Biochemist: The target is a bacterial Activator of Hsp90 ATPase homologue 1/2-like C-terminal domain-containing protein.

Target sequence: MDISKTYDLPFAASVVFAAWVSPRSVISPATRIEVDPRPGGKMRVFVDHPGGTDSTNGNFLEFVTNERLRYTWEWNNDGEETEITVDFGKTDIGTRIILTHIGFQKDTSRDMHDAGWDSYVAGLTELLQSSED

Starting minibinder: EFRFRFFLRVREDESFDDLFDEIRELFRRIGEDDDYEAFADLLRPYAKNIADAFFLLYLFLKRFLERRADEDDVEYYLDFYKEDGFFYLYLEI

Here is the predicted structure of the unmutated complex.
């Protein structure tokens, strides 16, 4: 039960990488981000709402600036710990992201995260395009 | 034996007007209709972003149904997926 995706973004790899690990890159549906951008550092996404907060828990297992991230990812401490790997490759027009996401125990979790990645990258693109002006 | 079935199919680029009605009906049927207004207010800024709305609904339902299964010994089947530009929710209780 794995996710494998490739995205081509028209921004430099350093820009895409910095945004990916920035607590200022709050991309919907997230409302807050906490990131300690280093090996072993925490990576947490929060969705605050009137009924409480949904959040991720995870740590960086690999952190190679501008090149590669690998980190754990688990919503609401529910026991489904997954692992994300992101490679940031330079291209003539920007960056190629190669993303894998493994360790899903439930098909619905994998399928929702598959769709969620498309939404996240679209939001990241929009955020970075706004910054160019 | 299934006591309740709910199915939702929504186009990824469609406006949310009918989706809010469907989500309200879902909350009514699962017994959480008092929580619907708060949840709808959460979703309203995402009116043009079906993917985010469905992810939020997925998080809510997963937590709610897992609690029901643990506390009330209720069996359920929940499936969310995207196919051919549509988002799907299927729930059996």
């Amino acid at each position: 039960m794995d996710i494998s995706k490739t995205y081509d973004l028209p921004f430099a790899a350093s820009v895409v990488f910095a945004a990916w690990v920035s607590p200022r890159s709050v991309i919907s549906p997230a409302t807050r981000i906490e990131v300690d951008p280093r090996p072993g550092g925490k990576m947490r996404v929060f969705v605050d709402h009137p009924g409480g907060t949904d959040s991720t828990n995870g740590n960086f297992l690999e952190f190679v600036t501008n090149e590669r991230l690998r980190y754990t990812w688990e919503w609401n401490n529910d026991g489904e710990e997954t692992e994300i790997t992101v490679d940031f490759g330079k291209t003539d027009i920007g960056t190629r992201i190669i993303l894998t996401h493994i360790g899903f125990q439930k098909d619905t979790s994998r399928d929702m995260h598959d769709a969620g990645w498309d939404s996240y990258v679209a939001g990241l693109t929009e955020l970075l395009q706004s910054s160019e002006d | 034996e299934f006591r309740f079935r709910f199915f939702l199919r929504v186009r990824e680029d469609e406006s949310f007007d009918d989706l809010f009605d469907e989500i309200r009906e879902l909350f009514r049927r699962i017994g959480e209709d008092d929580d619907y207004e708060a949840f709808a207010d959460l979703l309203r800024p995402y009116a043009k972003n079906i993917a985010d709305a469905f992810f939020l609904l997925y998080l809510f339902l997963k937590r709610f149904l897992e609690r029901r299964a643990d506390e009330d010994d209720v069996e359920y089947y929940l499936d969310f997926y995207k196919e051919d530009g549509f988002f799907y929710l299927y729930l059996e209780i």

Structural biologist: All the structures and binding outcomes here are computational estimates, and none has been measured.

Biochemist: The first step is p.Phe55Leu, in the binder's third helix. What happens?

Structural biologist: Predicted affinity falls sharply. Phe55 rests against the target's Trp75, Met112 and His113, whereas the leucine variant cannot be placed on the target with confidence. Leucine is still hydrophobic, but probably lacks the broad aromatic face that suits this patch.

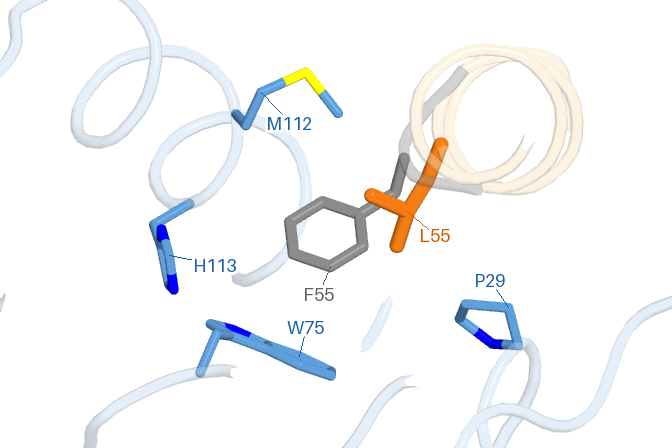
The p.Phe55Leu site, with the old side chain gray, the new one orange, and target Pro29, Trp75, Met112 and His113 blue. Each close-up shows one of several predicted models, with close polar atoms joined by dashes; only those that persist from model to model count as bonds in the text.

Biochemist: What about p.Tyr58Lys, one turn along that helix?

Structural biologist: It is strongly disfavored by the calculation. Tyr58 lies against target Ser109 and Met112 and hydrogen-bonds to the serine. With lysine, no reliable complex emerges, perhaps because a flexible, charged chain covers the methionine poorly.

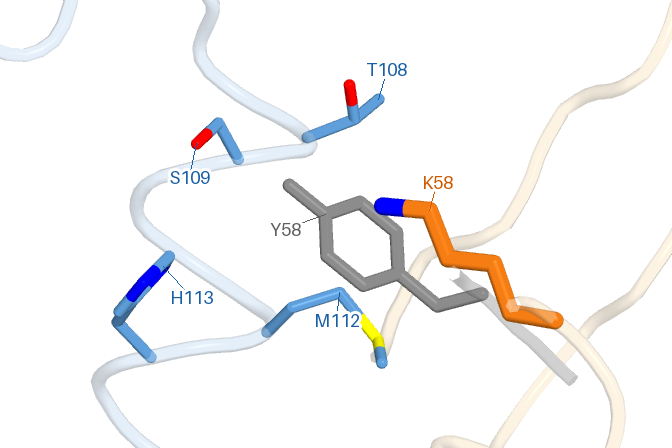
The p.Tyr58Lys site with target Thr108, Ser109, Met112 and His113.

Biochemist: And p.Leu56Glu, in the same helix?

Structural biologist: That is expected to be a much weaker binder. Leu56 touches Pro29 in a target loop, and the glutamate variant has no dependable binding geometry. Proline's nonpolar ring would offer a carboxylate little in return for shedding water.

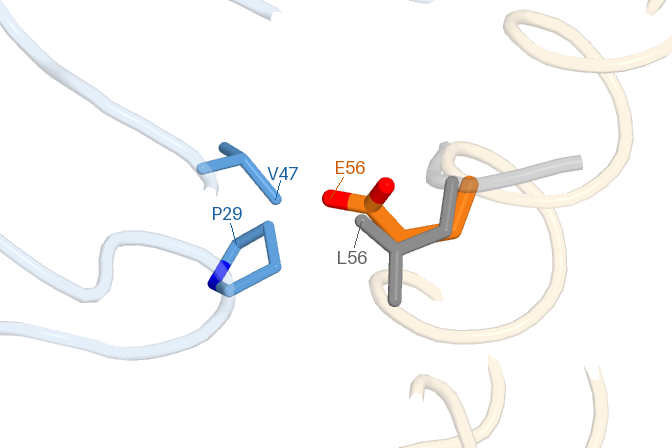
The p.Leu56Glu variant overlaid on the parent's pose, with target Pro29 and Val47.

Biochemist: How does p.Asn49His fare, in the loop before that helix?

Structural biologist: It is predicted to weaken binding. Asn49 grazes target Ser28 and Ser119, while histidine only brushes Glu126. Elsewhere, binder Phe39 gains contact with target Pro50, but binder Tyr58 loses its hydrogen bond to Ser109, among other shifts. No clear cause stands out.

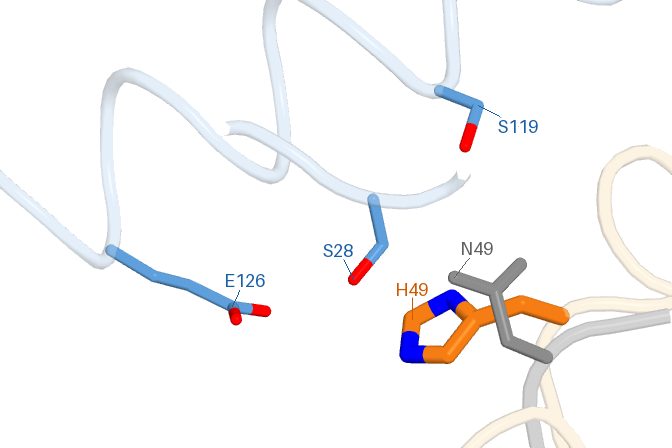
The p.Asn49His site with target Ser28, Ser119 and Glu126.

Biochemist: What does p.Leu78His do in the binder's second strand?

Structural biologist: Predicted affinity drops steeply. Leu78 only skims target Thr108, yet the histidine variant has no trustworthy placement. So slight a contact does not explain this, though leucine might support the binder's own fold.

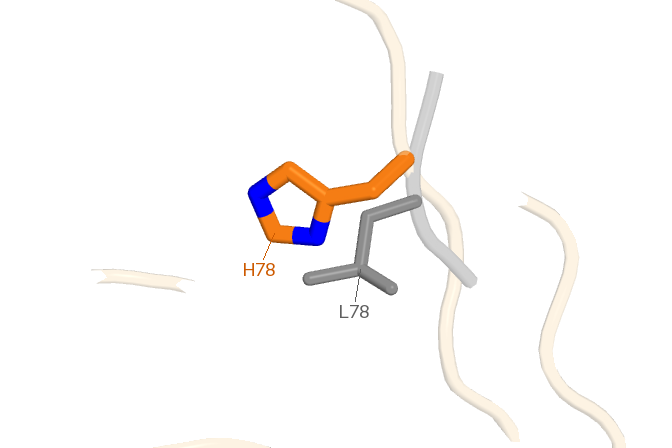
The p.Leu78His site, with no target residue close enough to be drawn.

Biochemist: Further along that strand, what about p.Lys82Arg?

Structural biologist: It is predicted to strengthen binding, and this variant becomes the parent sequence. Lysine hardly reaches target Ala115. Arginine lies against it, forms salt bridges with Asp114 and Asp118, and hydrogen-bonds to the Asp114 backbone. Its broad guanidinium group seems to suit this acidic helical surface despite the target's positive Lys5 nearby. Meanwhile, binder Asn49 gains a hydrogen bond to target Ser119, and binder Tyr58 shifts from Ser109 to Thr108.

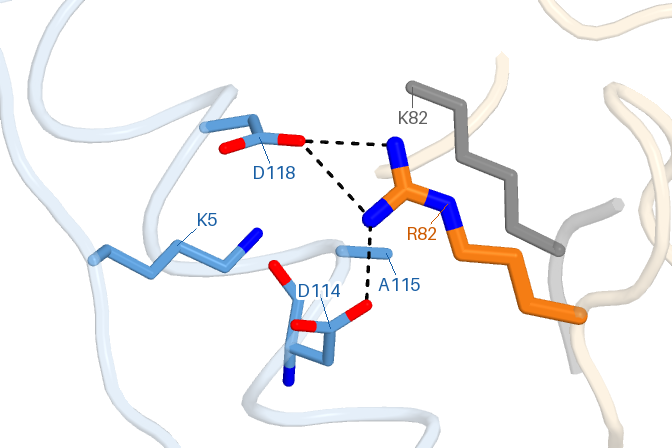
The p.Lys82Arg site with target Lys5, Asp114, Ala115 and Asp118.

Biochemist: Back in the third helix, how does p.Asp52Val compare with that parent?

Structural biologist: The calculation disfavors it heavily. Asp52 hydrogen-bonds to target Ser28 and Ser119 while touching Pro29, and valine keeps only the proline contact. Binder Phe55 and Leu59 also lose some packing. A branched, nonpolar side chain probably fits badly between the serines.

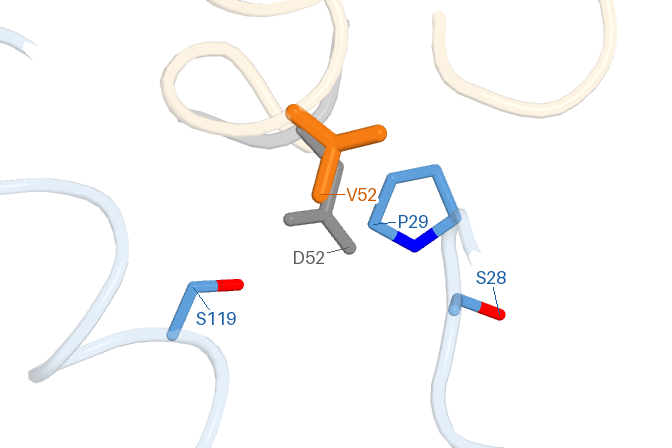
The p.Asp52Val site with target Ser28, Pro29 and Ser119.

Biochemist: What follows from p.Tyr81Ile, in the second strand?

Structural biologist: Predicted affinity falls. Both side chains make only glancing contact with target Asp111. Binder Leu59 loses touch with target His49, but the reason for the decline is unclear.

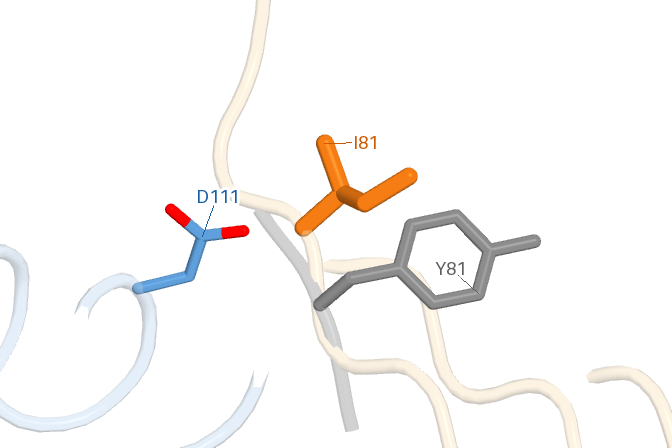
The p.Tyr81Ile site with target Asp111.

Biochemist: And the neighboring substitution p.Arg82Asn?

Structural biologist: It is predicted to diminish binding greatly. Arginine's salt bridges to target Asp114 and Asp118 disappear, and asparagine makes no lasting contact. It is polar, but apparently lacks the reach and charge this site favors.

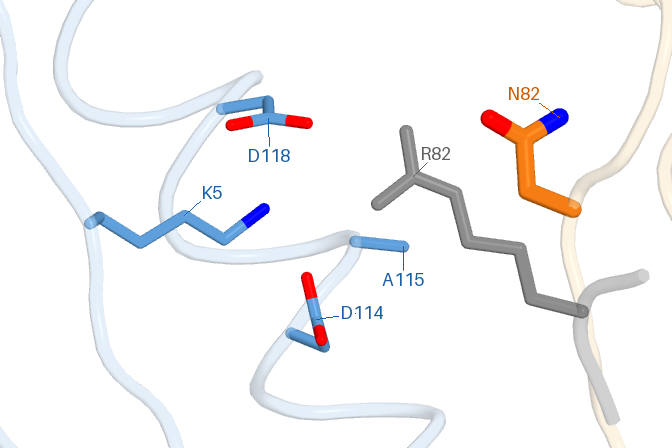
The p.Arg82Asn site with target Lys5, Asp114, Ala115 and Asp118.

Biochemist: What does p.Arg63Ser do, late in the third helix?

Structural biologist: The variant is expected to be a far weaker binder. Arg63 stretches over target His49, Gly51 and Gly52, hydrogen-bonds to the Thr53 backbone and forms a salt bridge with Asp54. With serine, the binder's placement becomes uncertain, plausibly because so short and neutral a residue cannot span that stretch.

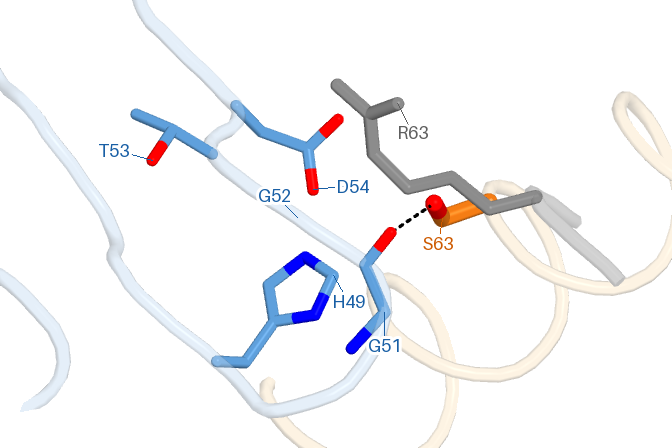
The p.Arg63Ser site with target His49, Gly51, Gly52, Thr53 and Asp54.

Biochemist: How about p.Leu42Tyr, in the binder's second helix?

Structural biologist: Predicted affinity rises, so the substitution joins Arg82 in the parent sequence. Tyrosine keeps leucine's contacts with target His49 and Pro50 and adds a hydrogen bond to the Asp48 backbone. Binder Tyr46 also gains contact with target Pro29. A ring tipped with a hydroxyl seems well matched to a site offering both a packing surface and an accessible backbone.

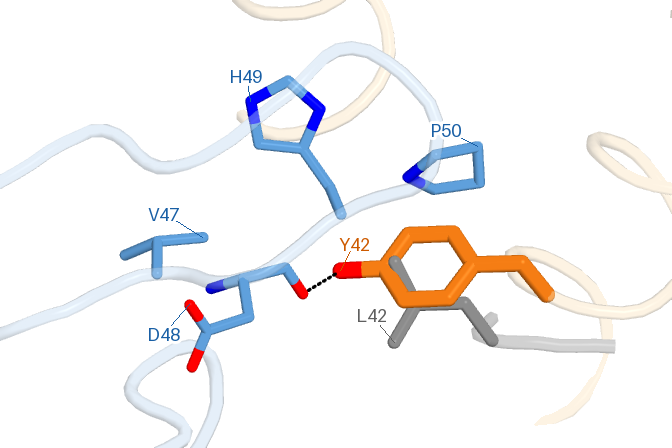
The p.Leu42Tyr site with target Val47, Asp48, His49 and Pro50.

Biochemist: What comes of p.Phe87Tyr, in the third strand?

Structural biologist: It is predicted to weaken binding substantially. Either ring sits against target Ala115, and binder Arg63 loses contact with target Gly51. That hardly accounts for so large an effect, although the added hydroxyl, which finds no partner on the target, may be costly to bury.

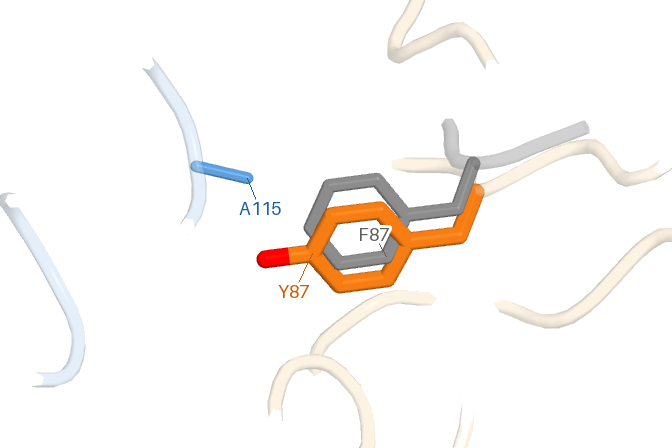
The p.Phe87Tyr site with target Ala115.

Biochemist: Returning to the third helix, what about p.Tyr58Asp?

Structural biologist: The calculation strongly disfavors it. In this parent, Tyr58 covers target Thr108 and Met112, while aspartate scarcely reaches the methionine. Binder Asp79 also loses a hydrogen bond to Thr108. Since either charge fares badly at position 58, the ring's packing is probably what matters.

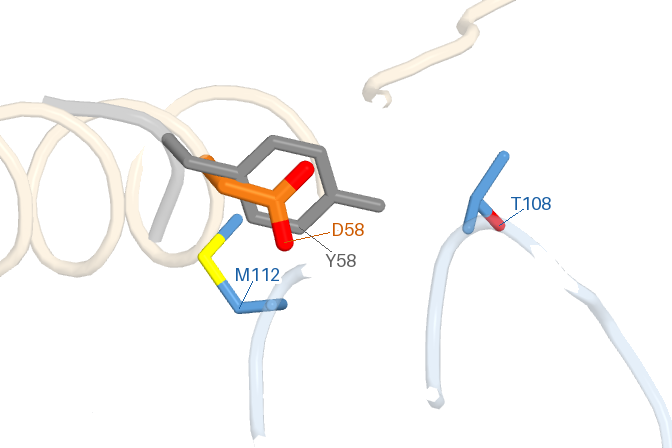
The p.Tyr58Asp site with target Thr108 and Met112.

Biochemist: And p.Phe55His, which exchanges one ring for another?

Structural biologist: Predicted affinity falls a long way. Phe55 now nestles against target Pro29, Trp75 and Met112, and histidine yields no convincing complex. Taken with the leucine result, this suggests a need for a ring that is both large and nonpolar.

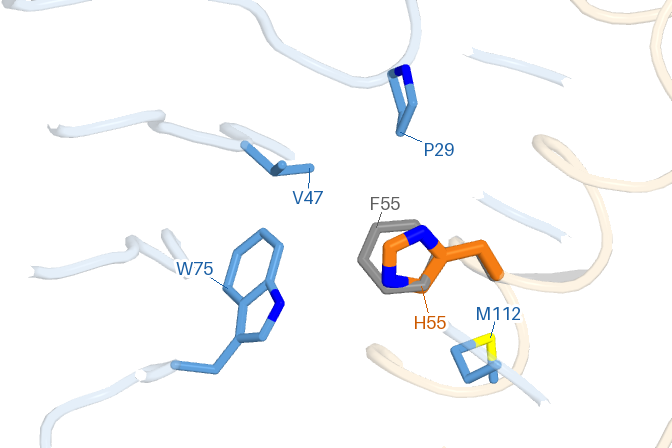
The p.Phe55His site with target Pro29, Val47, Trp75 and Met112.

Biochemist: What is the outcome for p.Arg82Ile, in the second strand?

Structural biologist: It is expected to be a weaker binder. Isoleucine touches target Asp111 but gives up the salt bridges to Asp114 and Asp118. That packing may explain why the penalty is smaller than with asparagine, though the parents differ. Neither residue, nor lysine, reproduces arginine's network.

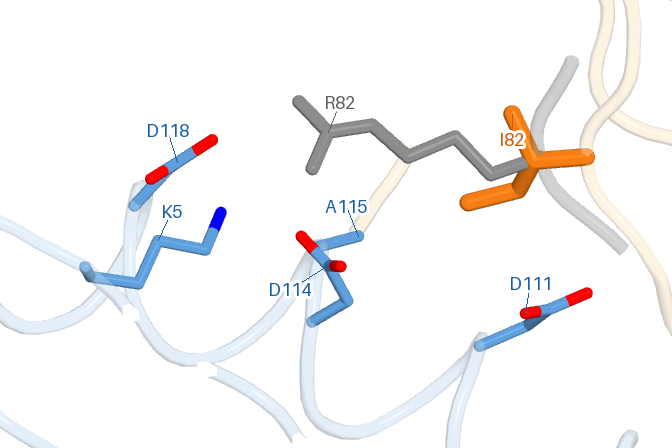
The p.Arg82Ile site with target Lys5, Asp111, Asp114, Ala115 and Asp118.

Biochemist: What about reversing a charge in the third helix with p.Arg63Glu?

Structural biologist: That is predicted to diminish binding severely. Arginine's contacts with target Gly51, Gly52 and Thr53 vanish, and its salt bridge to Asp54 gives way to neighboring negative charges. Repulsion probably contributes, but neutral serine also fares badly, so losing arginine's interactions may be enough.

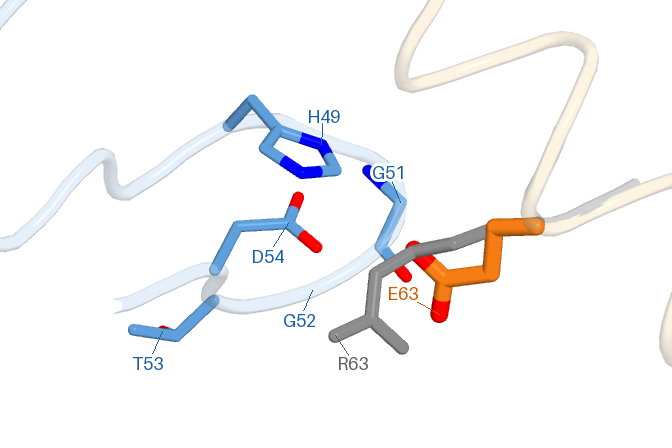
The p.Arg63Glu site with target His49, Gly51, Gly52, Thr53 and Asp54.

Biochemist: And p.Asp52Glu, which keeps the charge?

Structural biologist: Predicted affinity falls markedly. Glutamate retains the hydrogen bonds to target Ser28 and Ser119 and the Pro29 contact, and adds packing against Ser28, so the contacts do not explain the loss. Considering valine too, I suspect that aspartate's compact shape matters along with its polarity.

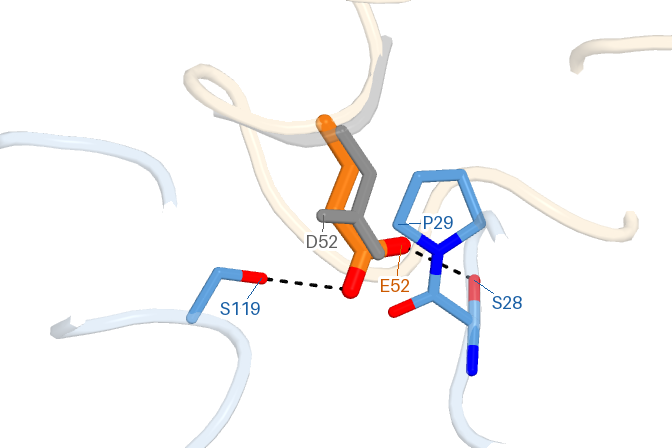
The p.Asp52Glu site with target Ser28, Pro29 and Ser119.

Biochemist: What does p.Tyr46Lys do in the second helix?

Structural biologist: It is predicted to boost binding and is carried forward. Tyrosine's contact with target Pro29 gives way to a backbone hydrogen bond with Ser28. Nearby, binder Lys48 gains hydrogen bonds to the Ser28 backbone and Ser119 and settles against Gly123. Binder Asp52 loses its bond to Ser28, and binder Phe60 leaves target Gly51. The benefit may come from this local rearrangement more than from the new charge.

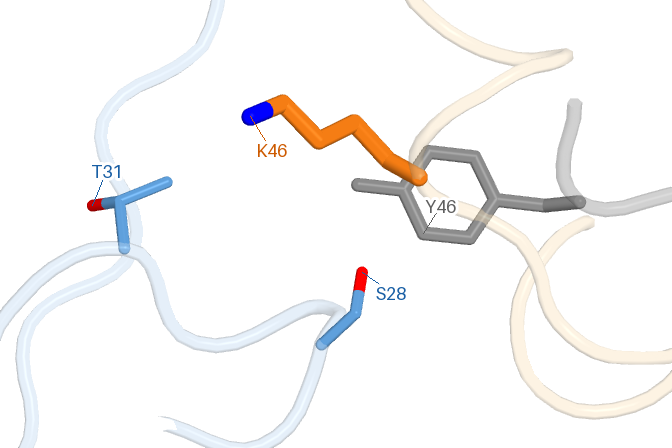
The p.Tyr46Lys site, with the old binder overlaid on the new pose, beside target Ser28 and Thr31.

Biochemist: Which design comes out best overall?

Structural biologist: The one carrying p.Leu42Tyr/p.Tyr46Lys/p.Lys82Arg. It has a confidently modelled interface and is expected to be a much stronger binder than the starting design.

Final sequence: EFRFRFFLRVREDESFDDLFDEIRELFRRIGEDDDYEAFADYLRPKAKNIADAFFLLYLFLKRFLERRADEDDVEYYLDFYREDGFFYLYLEI

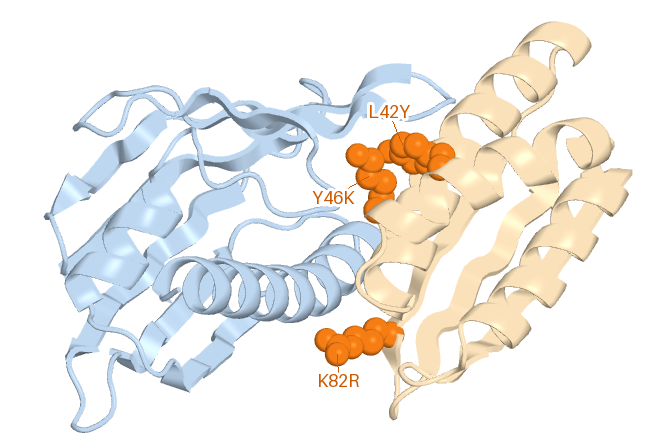
The whole final complex, with the target pale blue, the binder pale orange, and side chains that differ from the start as orange spheres.

Biochemist: So what does this target want from a binder?

Structural biologist: The predictions favor a hydrophobic center supplied by the binder's third helix. Phe55 provides a large nonpolar ring against target Pro29, Val47, Trp75 and Met112, with Leu56 on Pro29 and the Tyr58 ring over Thr108 and Met112. Binder Leu59 and Phe80 extend that surface, though neither is varied here.

Around the center, they favor arginine at binder position 63, facing target Asp54, and at 82, facing Asp114 and Asp118. Tyrosine at 42 combines packing on target His49 and Pro50 with a backbone hydrogen bond. Near target Ser28 and Ser119, they favor a polar cluster of the binder's Lys46, Lys48, Asn49 and short Asp52.

The calculations argue against a charge at binder position 56 or 58, a smaller or more polar residue at 55, and replacing either arginine. Even modest changes, such as lengthening Asp52 or adding a hydroxyl to Phe87 beside target Ala115, are strongly disfavored. The predictions also favor keeping the binder's Leu78 and Tyr81, although both make little contact with the target.